Side-chain changes in a nanobody against an ArsR family regulator

Target, an ArsR family transcriptional regulator from Actinomycetes: MPDVDVFTALANPTRREVLRLLREDGPHPVNRLAGRFDMRRPSFSEHLRLLKDAGLVTERRDGRERVYSLRAEPLHELAGWLAPYESFWSARLGDLAALLEAEDD

Starting binder, a 121-residue nanobody (VHH): EVQLLESGGGEVQPGGSLRLSCAASGFISSDSSSHWYRQAPGKQREWVSTILSFGLTLYASSVKGRFTISRDNAKNTLYLQMSSLRAEDTAVYYCAKDEYNRRTKDTTMYWGQGTLVTVKP

Predicted structure:
Amino acid sequence: MPDVDVFTALANPTRREVLRLLREDGPHPVNRLAGRFDMRRPSFSEHLRLLKDAGLVTERRDGRERVYSLRAEPLHELAGWLAPYESFWSARLGDLAALLEAEDD
Amino acid sequence: EVQLLESGGGEVQPGGSLRLSCAASGFISSDSSSHWYRQAPGKQREWVSTILSFGLTLYASSVKGRFTISRDNAKNTLYLQMSSLRAEDTAVYYCAKDEYNRRTKDTTMYWGQGTLVTVKP
């Protein structure tokens, strides 16, 4: 069974927002998570399937509920892809931070 | 079989501190996350904190800035450092670990027995 790659899974803003909610607010029963979005349940369920197939969420049964949690380990591939650019962005952010601090003084 | 045992609970005054420990035995893959949950009397169990397999820590909004999750991989032990404790933090605290199966995409959750934390009014 082919795995969904992490770049494909993250290309959609709804899926990125699901991951953000799980990061900020922790595990969600599927009904509560779906209630945070304005879309039909089959469309939302497909997003969860894609995230699960990419390994970015886990699903467990908790009583009668299905609970989704963040699994961020596949994001390490993105960190690797971004690493060659990291020093450039860190320097630019450092320059901005220094500018902002000088302005406040 | 994976077994989890919490310790460190007890009574503490408001504003006080406690450190909970969770000793794990049995094999748990490197691709697992560790968690603290709590359950106050009459309430549903709620998520408190997670440390992901690669070390990223996550916190419920109610505990951010007051609680710190950590682990010692050499001792196979998970910790929760609690400070600035409040009456609302009174609960049984549970550690949990998930085990993710890359092939099936299924997750098994292992739970400890719990340790009671009481913050005196």
């Amino acid at each position: 069974m082919p795995d969904v790659d992490v770049f494909t899974a993250l290309a959609n803003p709804t899926r990125r927002e699901v991951l953000r909610l799980l990061r900020e607010d922790g595990p969600h029963p599927v009904n509560r998570l779906a209630g945070r979005f304005d879309m039909r349940r089959p469309s939302f369920s497909e997003h969860l399937r894609l995230l699960k197939d990419a390994g970015l969420v886990t699903e467990r049964r908790d009583g009668r509920e299905r609970v989704y949690s963040l699994r961020a380990e596949p994001l390490h591939e993105l960190a690797g892809w971004l690493a060659p650019y990291e020093s450039f962005w860190s320097a630019r952010l450092g320059d901005l931070a220094a500018l902002l601090e000088a302005e406040d003084d | 079989e994976v077994q989890l045992l919490e310790s460190g609970g007890g009574e503490v005054q408001p504003g006080g501190s406690l450190r909970l420990s969770c000793a794990a035995s049995g094999f748990i893959s490197s691709d697992s996350s560790s968690h603290w949950y709590r359950q106050a009397p009459g309430k549903q169990r709620e998520w408190v904190s997670t440390i992901l397999s690669f070390g990223l820590t996550l916190y419920a909004s109610s505990v951010k800035g007051r609680f710190t999750i950590s682990r010692d991989n050499a001792k196979n032990t998970l910790y929760l450092q609690m400070s600035s404790l409040r009456a609302e933090d009174t609960a049984v605290y549970y550690c949990a670990k998930d085990e993710y199966n890359r092939r099936t995409k299924d997750t098994t959750m292992y739970w400890g027995q719990g340790t009671l934390v009481t913050v005196k009014p």

The site spanned helix, strand and loop residues of the target. The binder's CDR3 lay against target Lys52, Asp53, Thr58, Arg60 and Arg71, while CDR2 met target Arg23, Ala72 and Glu73. Binder Asp31 in CDR1 formed a salt bridge with target Arg71, and framework Trp47 rested on target Asp25, Gly26 and Pro27. Residues are numbered sequentially along each chain, not by an antibody scheme.

All structures and binding outcomes were computed, and none was measured at the bench. Each mutant was made from the best design so far, called the template, and compared with it.

Mutant 1. Binder tyrosine 100, in CDR3, was changed to lysine. Its ring had rested against target Thr58 on a strand and Arg71 in a loop. In the modelled complex, the mutant bound less favorably than the template and was dropped. No reliable pose emerged, so the lysine's contacts were unknown. A flexible chain was probably a poor substitute for a broad, flat ring.

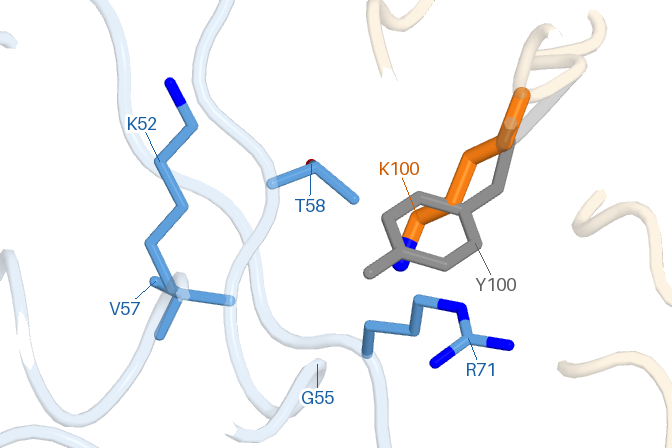
Tyrosine 100 (gray) to lysine (orange), overlaid on the template's pose, with target Lys52, Thr58 and Arg71 among the residues in blue. In every panel, a dashed line is a polar contact in that particular model; the text counts only contacts that most of the models share.

Mutant 2. Binder tyrosine 100 was changed to phenylalanine, removing the hydroxyl from the ring that lay on target Thr58 and Arg71. This change tended to worsen predicted binding, and tyrosine stayed. The binder could not be placed with confidence. The result suggested that the hydroxyl mattered in addition to the ring, although no hydrogen bond had been identified for it.

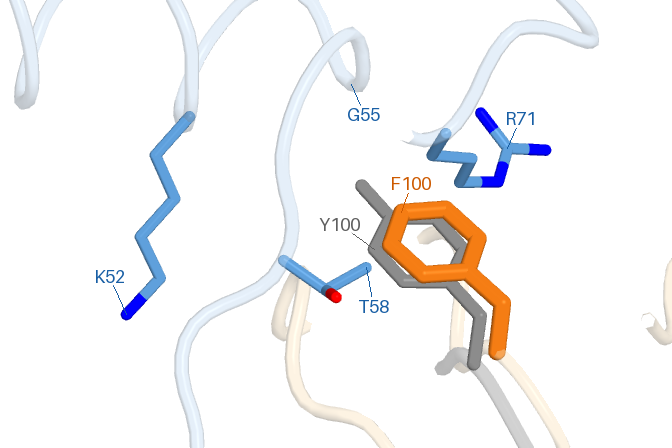
Tyrosine 100 to phenylalanine, with target Lys52, Gly55, Thr58 and Arg71.

Mutant 3. Binder aspartate 98, a CDR3 residue without a consistent target contact, was changed to glutamate. Set against the template, the mutant ranked higher for predicted binding and became the new template. Glu98 formed a hydrogen bond to target Thr58. The charge was the same, so the extra methylene probably helped by carrying the carboxylate within reach of the strand.

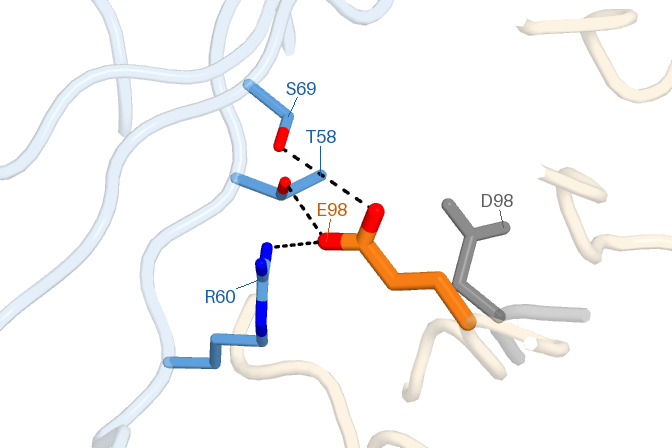
Aspartate 98 to glutamate, with target Thr58, Arg60 and Ser69.

Mutant 4. Binder threonine 104, which made no lasting contact with the target from its place in CDR3, was changed to proline. The prediction rendered the binder far less potent than the template, and the change was discarded. The pose was uncertain. Proline restricts the backbone and lacks an amide hydrogen, so it may have distorted the loop that presented binder Tyr100 and Lys105.

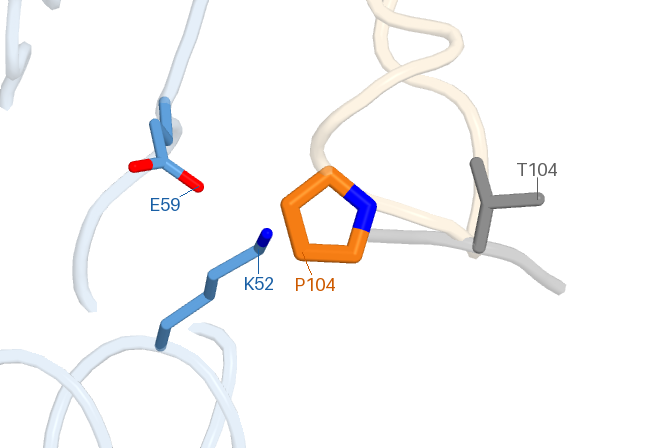
Threonine 104 to proline, overlaid on the template's pose, with target Lys52 and Glu59.

Mutant 5. Binder leucine 58, in CDR2, was changed to asparagine. The leucine had leaned on target Arg23 in a helix. On this prediction, binding was about the same, and the template kept leucine. Asn58 hydrogen-bonded to the backbone of target Arg23. Elsewhere, binder Phe54 gained contact with target His76, while binder Lys105 lost its salt bridge to target Asp3 and its contact with target Asp53. These gains and losses may have cancelled.

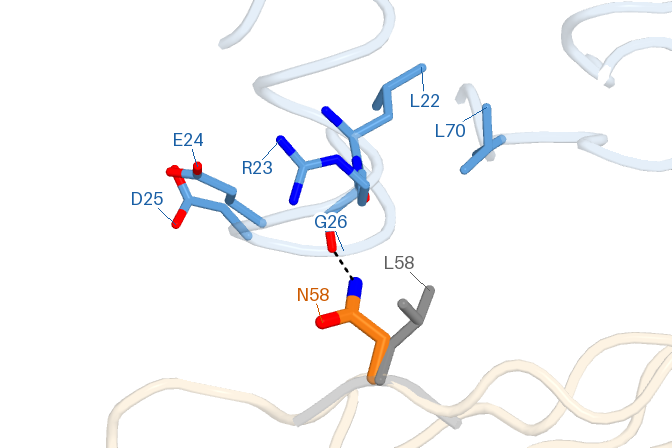
Leucine 58 to asparagine, with target Leu22 through Gly26 and Leu70.

Mutant 6. Binder threonine 107, in CDR3, was changed to tryptophan. It had sat against target Thr58. After the change, the binder showed a large loss in computed affinity relative to the template, which was retained. No dependable arrangement of the complex was found. The bulky indole probably could not fit where CDR3 ran close beside the target strand.

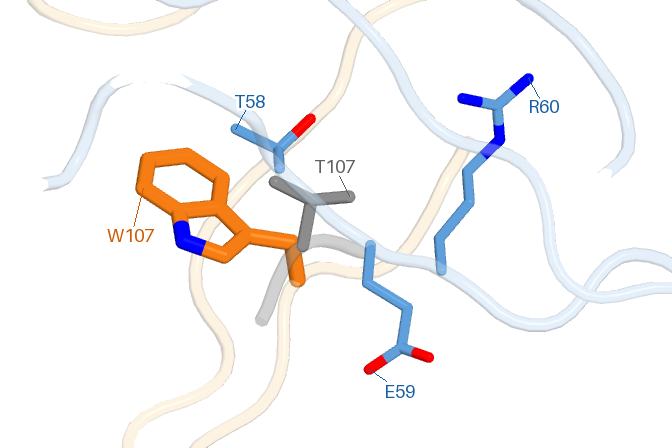
Threonine 107 to tryptophan, overlaid on the template's pose, with target Thr58, Glu59 and Arg60.

Mutant 7. Binder phenylalanine 54, in CDR2, was changed to valine. The ring had covered target Ala72 and Glu73, where a loop meets a helix. In the modelled complex, the mutant bound more favorably than the template and replaced it. Val54 kept both contacts, and binder Leu52 now touched target Leu70. The smaller hydrophobic side chain may have let CDR2 settle closer to the surface.

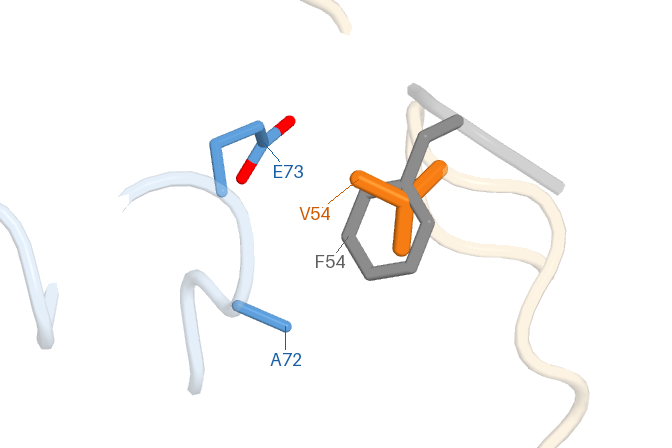
Phenylalanine 54 to valine, with target Ala72 and Glu73.

Mutant 8. Binder leucine 52, the CDR2 residue touching target Leu70, was changed to isoleucine. This tended to weaken predicted binding, and leucine was kept. Ile52 still met target Leu70, and binder Tyr37 gained a hydrogen bond to target Arg60. Binder Asp106 was no longer near the like charge of target Glu59, but binder Thr107 lost its backbone hydrogen bond with that residue. Moving the branch point may have shifted the binder enough to loosen CDR3 from the strand.

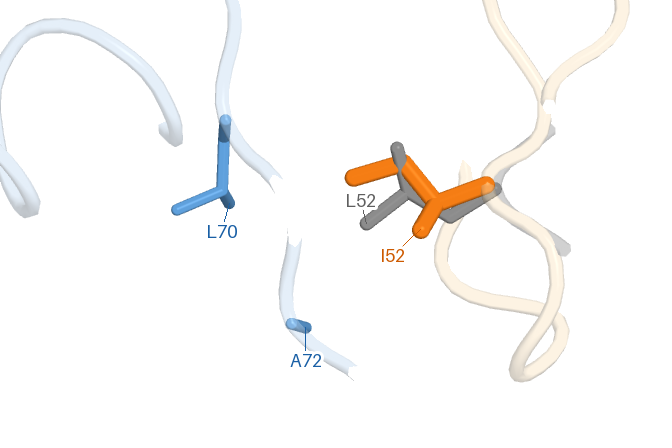
Leucine 52 to isoleucine, with target Leu70 and Ala72.

Mutant 9. Binder tyrosine 100, still lying against target Thr58 and Arg71, was changed to glutamine. Benchmarked against the template, the mutant ranked far lower for predicted binding and was set aside. Its placement was too uncertain to assign contacts. Glutamine can form hydrogen bonds, but that ability apparently did not make up for the lost aromatic surface.

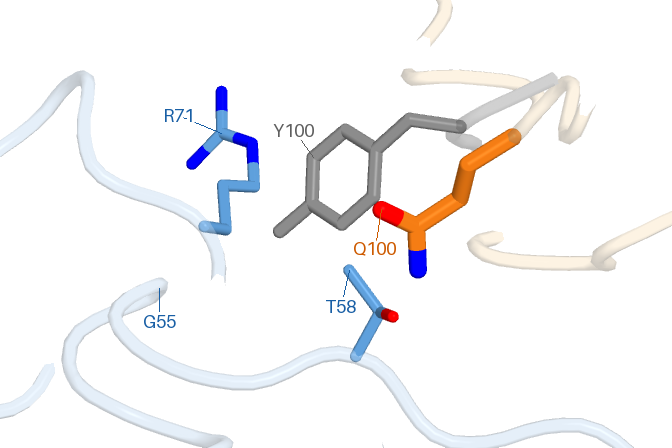
Tyrosine 100 to glutamine, overlaid on the template's pose, with target Gly55, Thr58 and Arg71.

Mutant 10. Binder lysine 105, in CDR3, was changed to serine. It had formed a salt bridge with target Asp3 and lain along target Lys52 and Asp53 in a helix. The change was predicted to leave the binder much less potent than the template and was not kept. Ser105 touched only target Lys52. The short, neutral side chain probably lacked both the reach and the charge to engage the two aspartates.

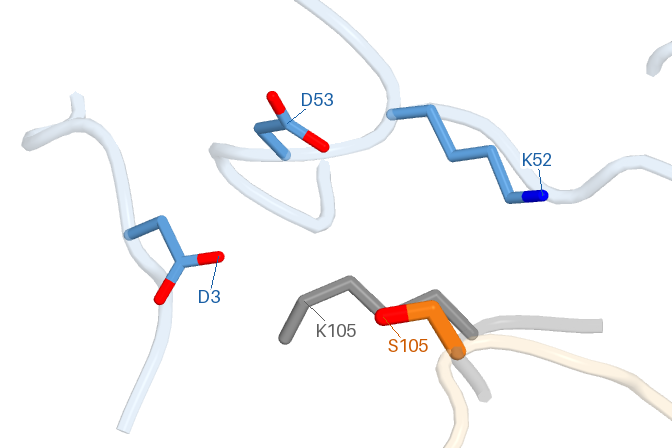
Lysine 105 to serine, with target Asp3, Lys52 and Asp53.

Mutant 11. Binder tyrosine 100 was changed to valine, putting a branched aliphatic group where the ring had met target Thr58 and Arg71. On this prediction, binding was much weaker, and the template stood. The complex had no well-defined pose. Hydrophobic character alone seemed insufficient, perhaps because valine was too short to span the two target residues.

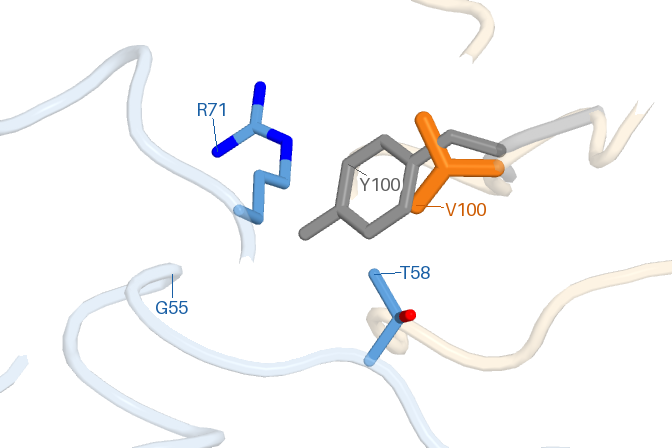
Tyrosine 100 to valine, with target Gly55, Thr58 and Arg71.

Mutant 12. Binder aspartate 106, in CDR3, was changed to arginine. It had made a salt bridge with target Lys52 while sitting near the like charge of target Glu59. After the change, computed affinity fell below the template's, and aspartate stayed. Arg106 lost the salt bridge and lay near target Arg66. Reversing the charge seemed to exchange one repulsion for another while giving up an attraction.

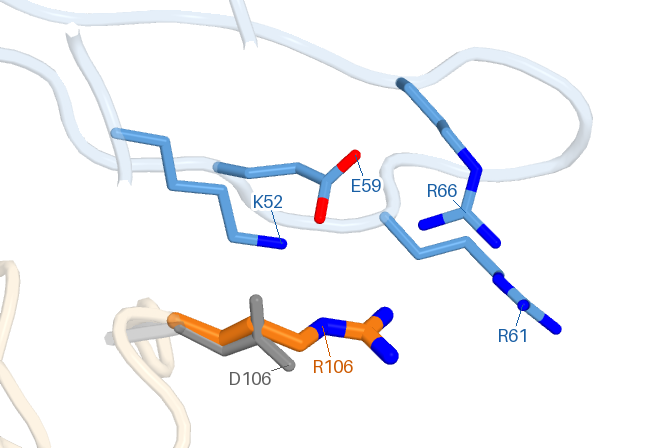
Aspartate 106 to arginine, with target Lys52, Glu59, Arg61 and Arg66.

Mutant 13. Binder glutamate 98 was changed to leucine. In the current template it had a hydrogen bond to target Thr58 and a salt bridge with target Arg60. In the modelled complex, the mutant bound far less favorably than the template and was dropped. No trustworthy pose was obtained. Leucine can make neither interaction, which probably made it a poor match for this polar stretch of strand.

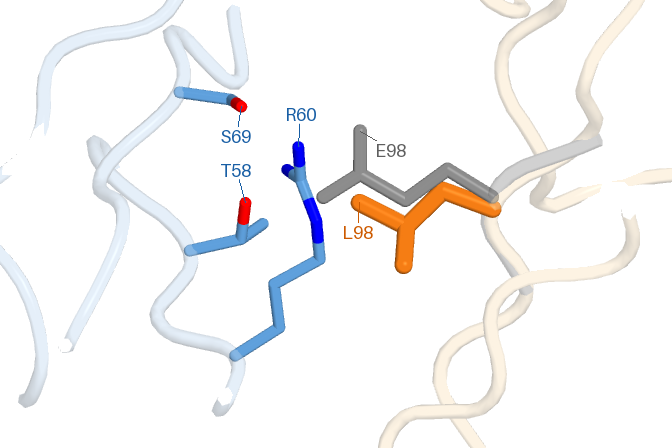
Glutamate 98 to leucine, overlaid on the template's pose, with target Thr58, Arg60 and Ser69.

Mutant 14. Binder valine 54, which rested on target Ala72 and Glu73, was changed to histidine. This change worsened predicted binding sharply, and valine was retained. His54 still touched target Glu73 but no longer met Ala72. Both phenylalanine and valine had covered that alanine, suggesting that its methyl group was better served by a nonpolar partner than by an imidazole.

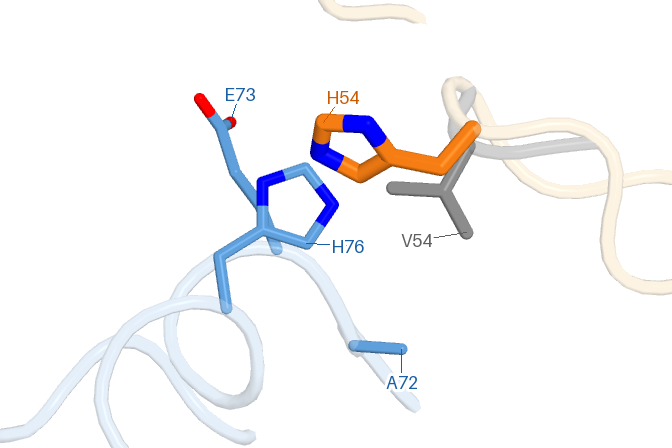
Valine 54 to histidine, with target Ala72, Glu73 and His76.

Mutant 15. Binder threonine 107 was changed to serine. It had touched target Thr58 and shared a backbone-to-backbone hydrogen bond with target Glu59. Compared with the template, the mutant ranked higher for predicted binding and was carried forward. Ser107 kept both contacts and added hydrogen bonding to target Thr58, involving both side chain and backbone. Binder Lys105 gained a backbone hydrogen bond to that threonine, while binder Glu98 lost its bond to it. Binder Trp47 also reached target Glu24. Removing a methyl group probably let CDR3 fit more closely, consistent with the loss predicted for tryptophan here.

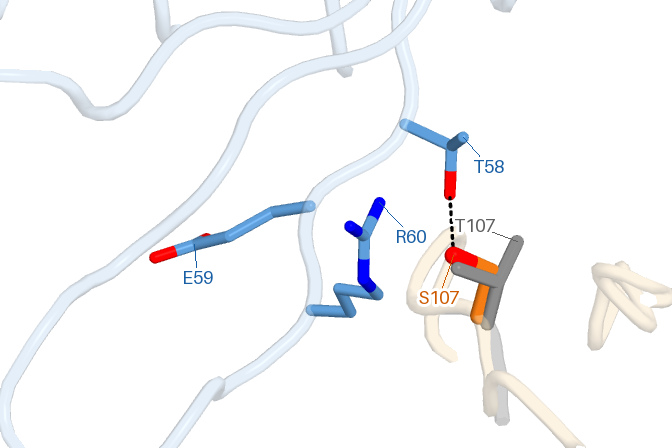
Threonine 107 to serine, with target Thr58, Glu59 and Arg60.

Mutant 16. Binder tyrosine 100 was changed to glutamate, placing an acid where the ring had contacted target Thr58 and Arg71. The prediction made the binder far less potent than the template, and the change was rejected. The pose was unresolved. Any attraction to target Arg71 apparently fell short of replacing the ring's packing.

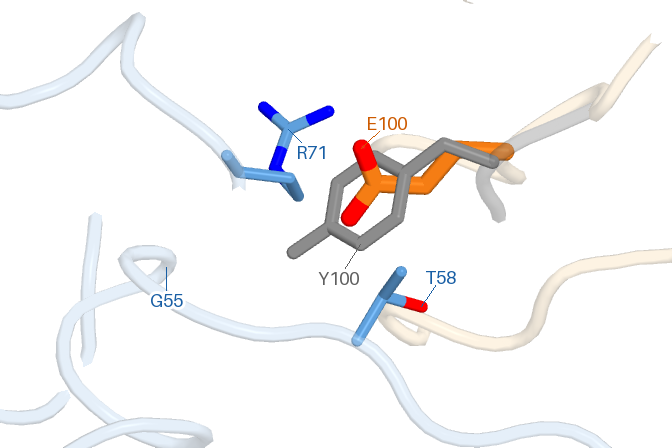
Tyrosine 100 to glutamate, overlaid on the template's pose, with target Gly55, Thr58 and Arg71.

Mutant 17. Binder aspartate 106, paired with target Lys52 and close to target Glu59, was changed to asparagine. On this prediction, binding was essentially no different, and the template kept aspartate. Asn106 held target Lys52 through a hydrogen bond. Relief from the neighboring negative charge may have offset the loss of the salt bridge.

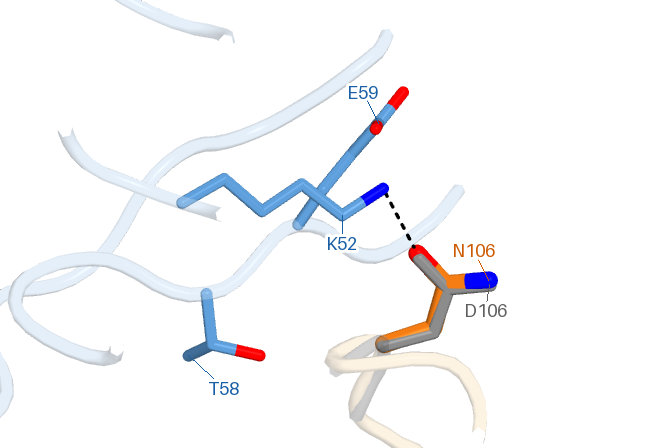
Aspartate 106 to asparagine, with target Lys52, Thr58 and Glu59.

Mutant 18. Binder tyrosine 100, in contact with target Thr58 and Arg71, was changed to aspartate. After the change, the binder showed a steep drop in expected affinity relative to the template, so tyrosine remained. The model could not position the binder reliably. As with glutamate, a carboxylate probably could not stand in for the large phenolic side chain.

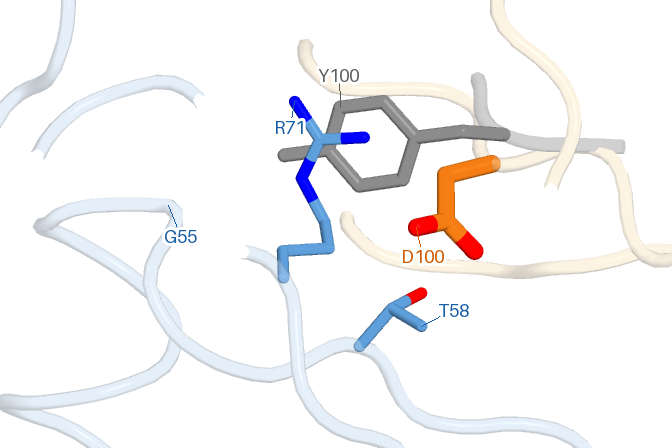
Tyrosine 100 to aspartate, overlaid on the template's pose, with target Gly55, Thr58 and Arg71.

The best design overall was mutant 15: EVQLLESGGGEVQPGGSLRLSCAASGFISSDSSSHWYRQAPGKQREWVSTILSVGLTLYASSVKGRFTISRDNAKNTLYLQMSSLRAEDTAVYYCAKEEYNRRTKDSTMYWGQGTLVTVKP

It carried aspartate 98 to glutamate, phenylalanine 54 to valine and threonine 107 to serine. It ranked far above the starting binder for predicted binding, and its interface was modelled with confidence.

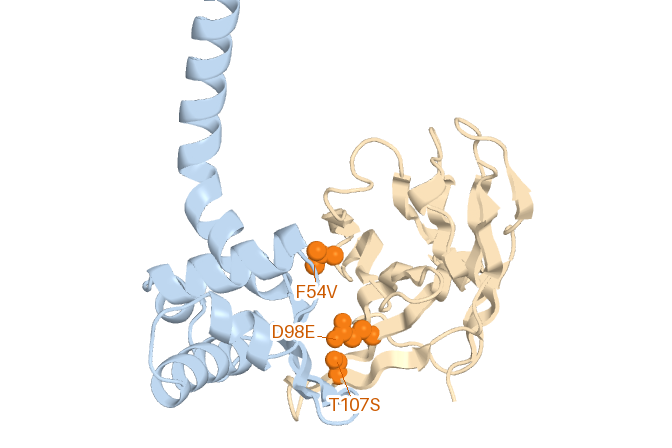
The whole final complex, with the target pale blue, the binder pale orange, and the changed side chains Val54, Glu98 and Ser107 as orange spheres.

The predictions favored a binder whose CDR3 fitted closely along the target strand from Thr58 to Arg60. At binder position 107, this meant a small hydroxyl side chain against target Thr58, with the backbone bonded to target Glu59. Binder position 98 did best with a long acid, which in the final design reached target Arg60 and Ser69. Binder Tyr100, on target Thr58 and Arg71, outranked every replacement tried. Phenylalanine and lysine cost less than the others, though the contacts did not explain lysine's milder loss. Binder position 105 favored a long, positive side chain directed at target Asp3, and position 106 accepted an acid or an amide able to engage target Lys52.

In CDR2, the predictions favored compact, nonpolar Val54 over target Ala72, and Leu52 against target Leu70. Binder position 58 tolerated either leucine or asparagine. Binder Asp31, Trp47 and Met109 completed the interface but were never varied. The changes to avoid in the binder were replacement of Tyr100, bulk at 107, proline at 104, a nonpolar residue at 98, a short neutral one at 105 and histidine at 54, followed by the less costly arginine at 106 and isoleucine at 52.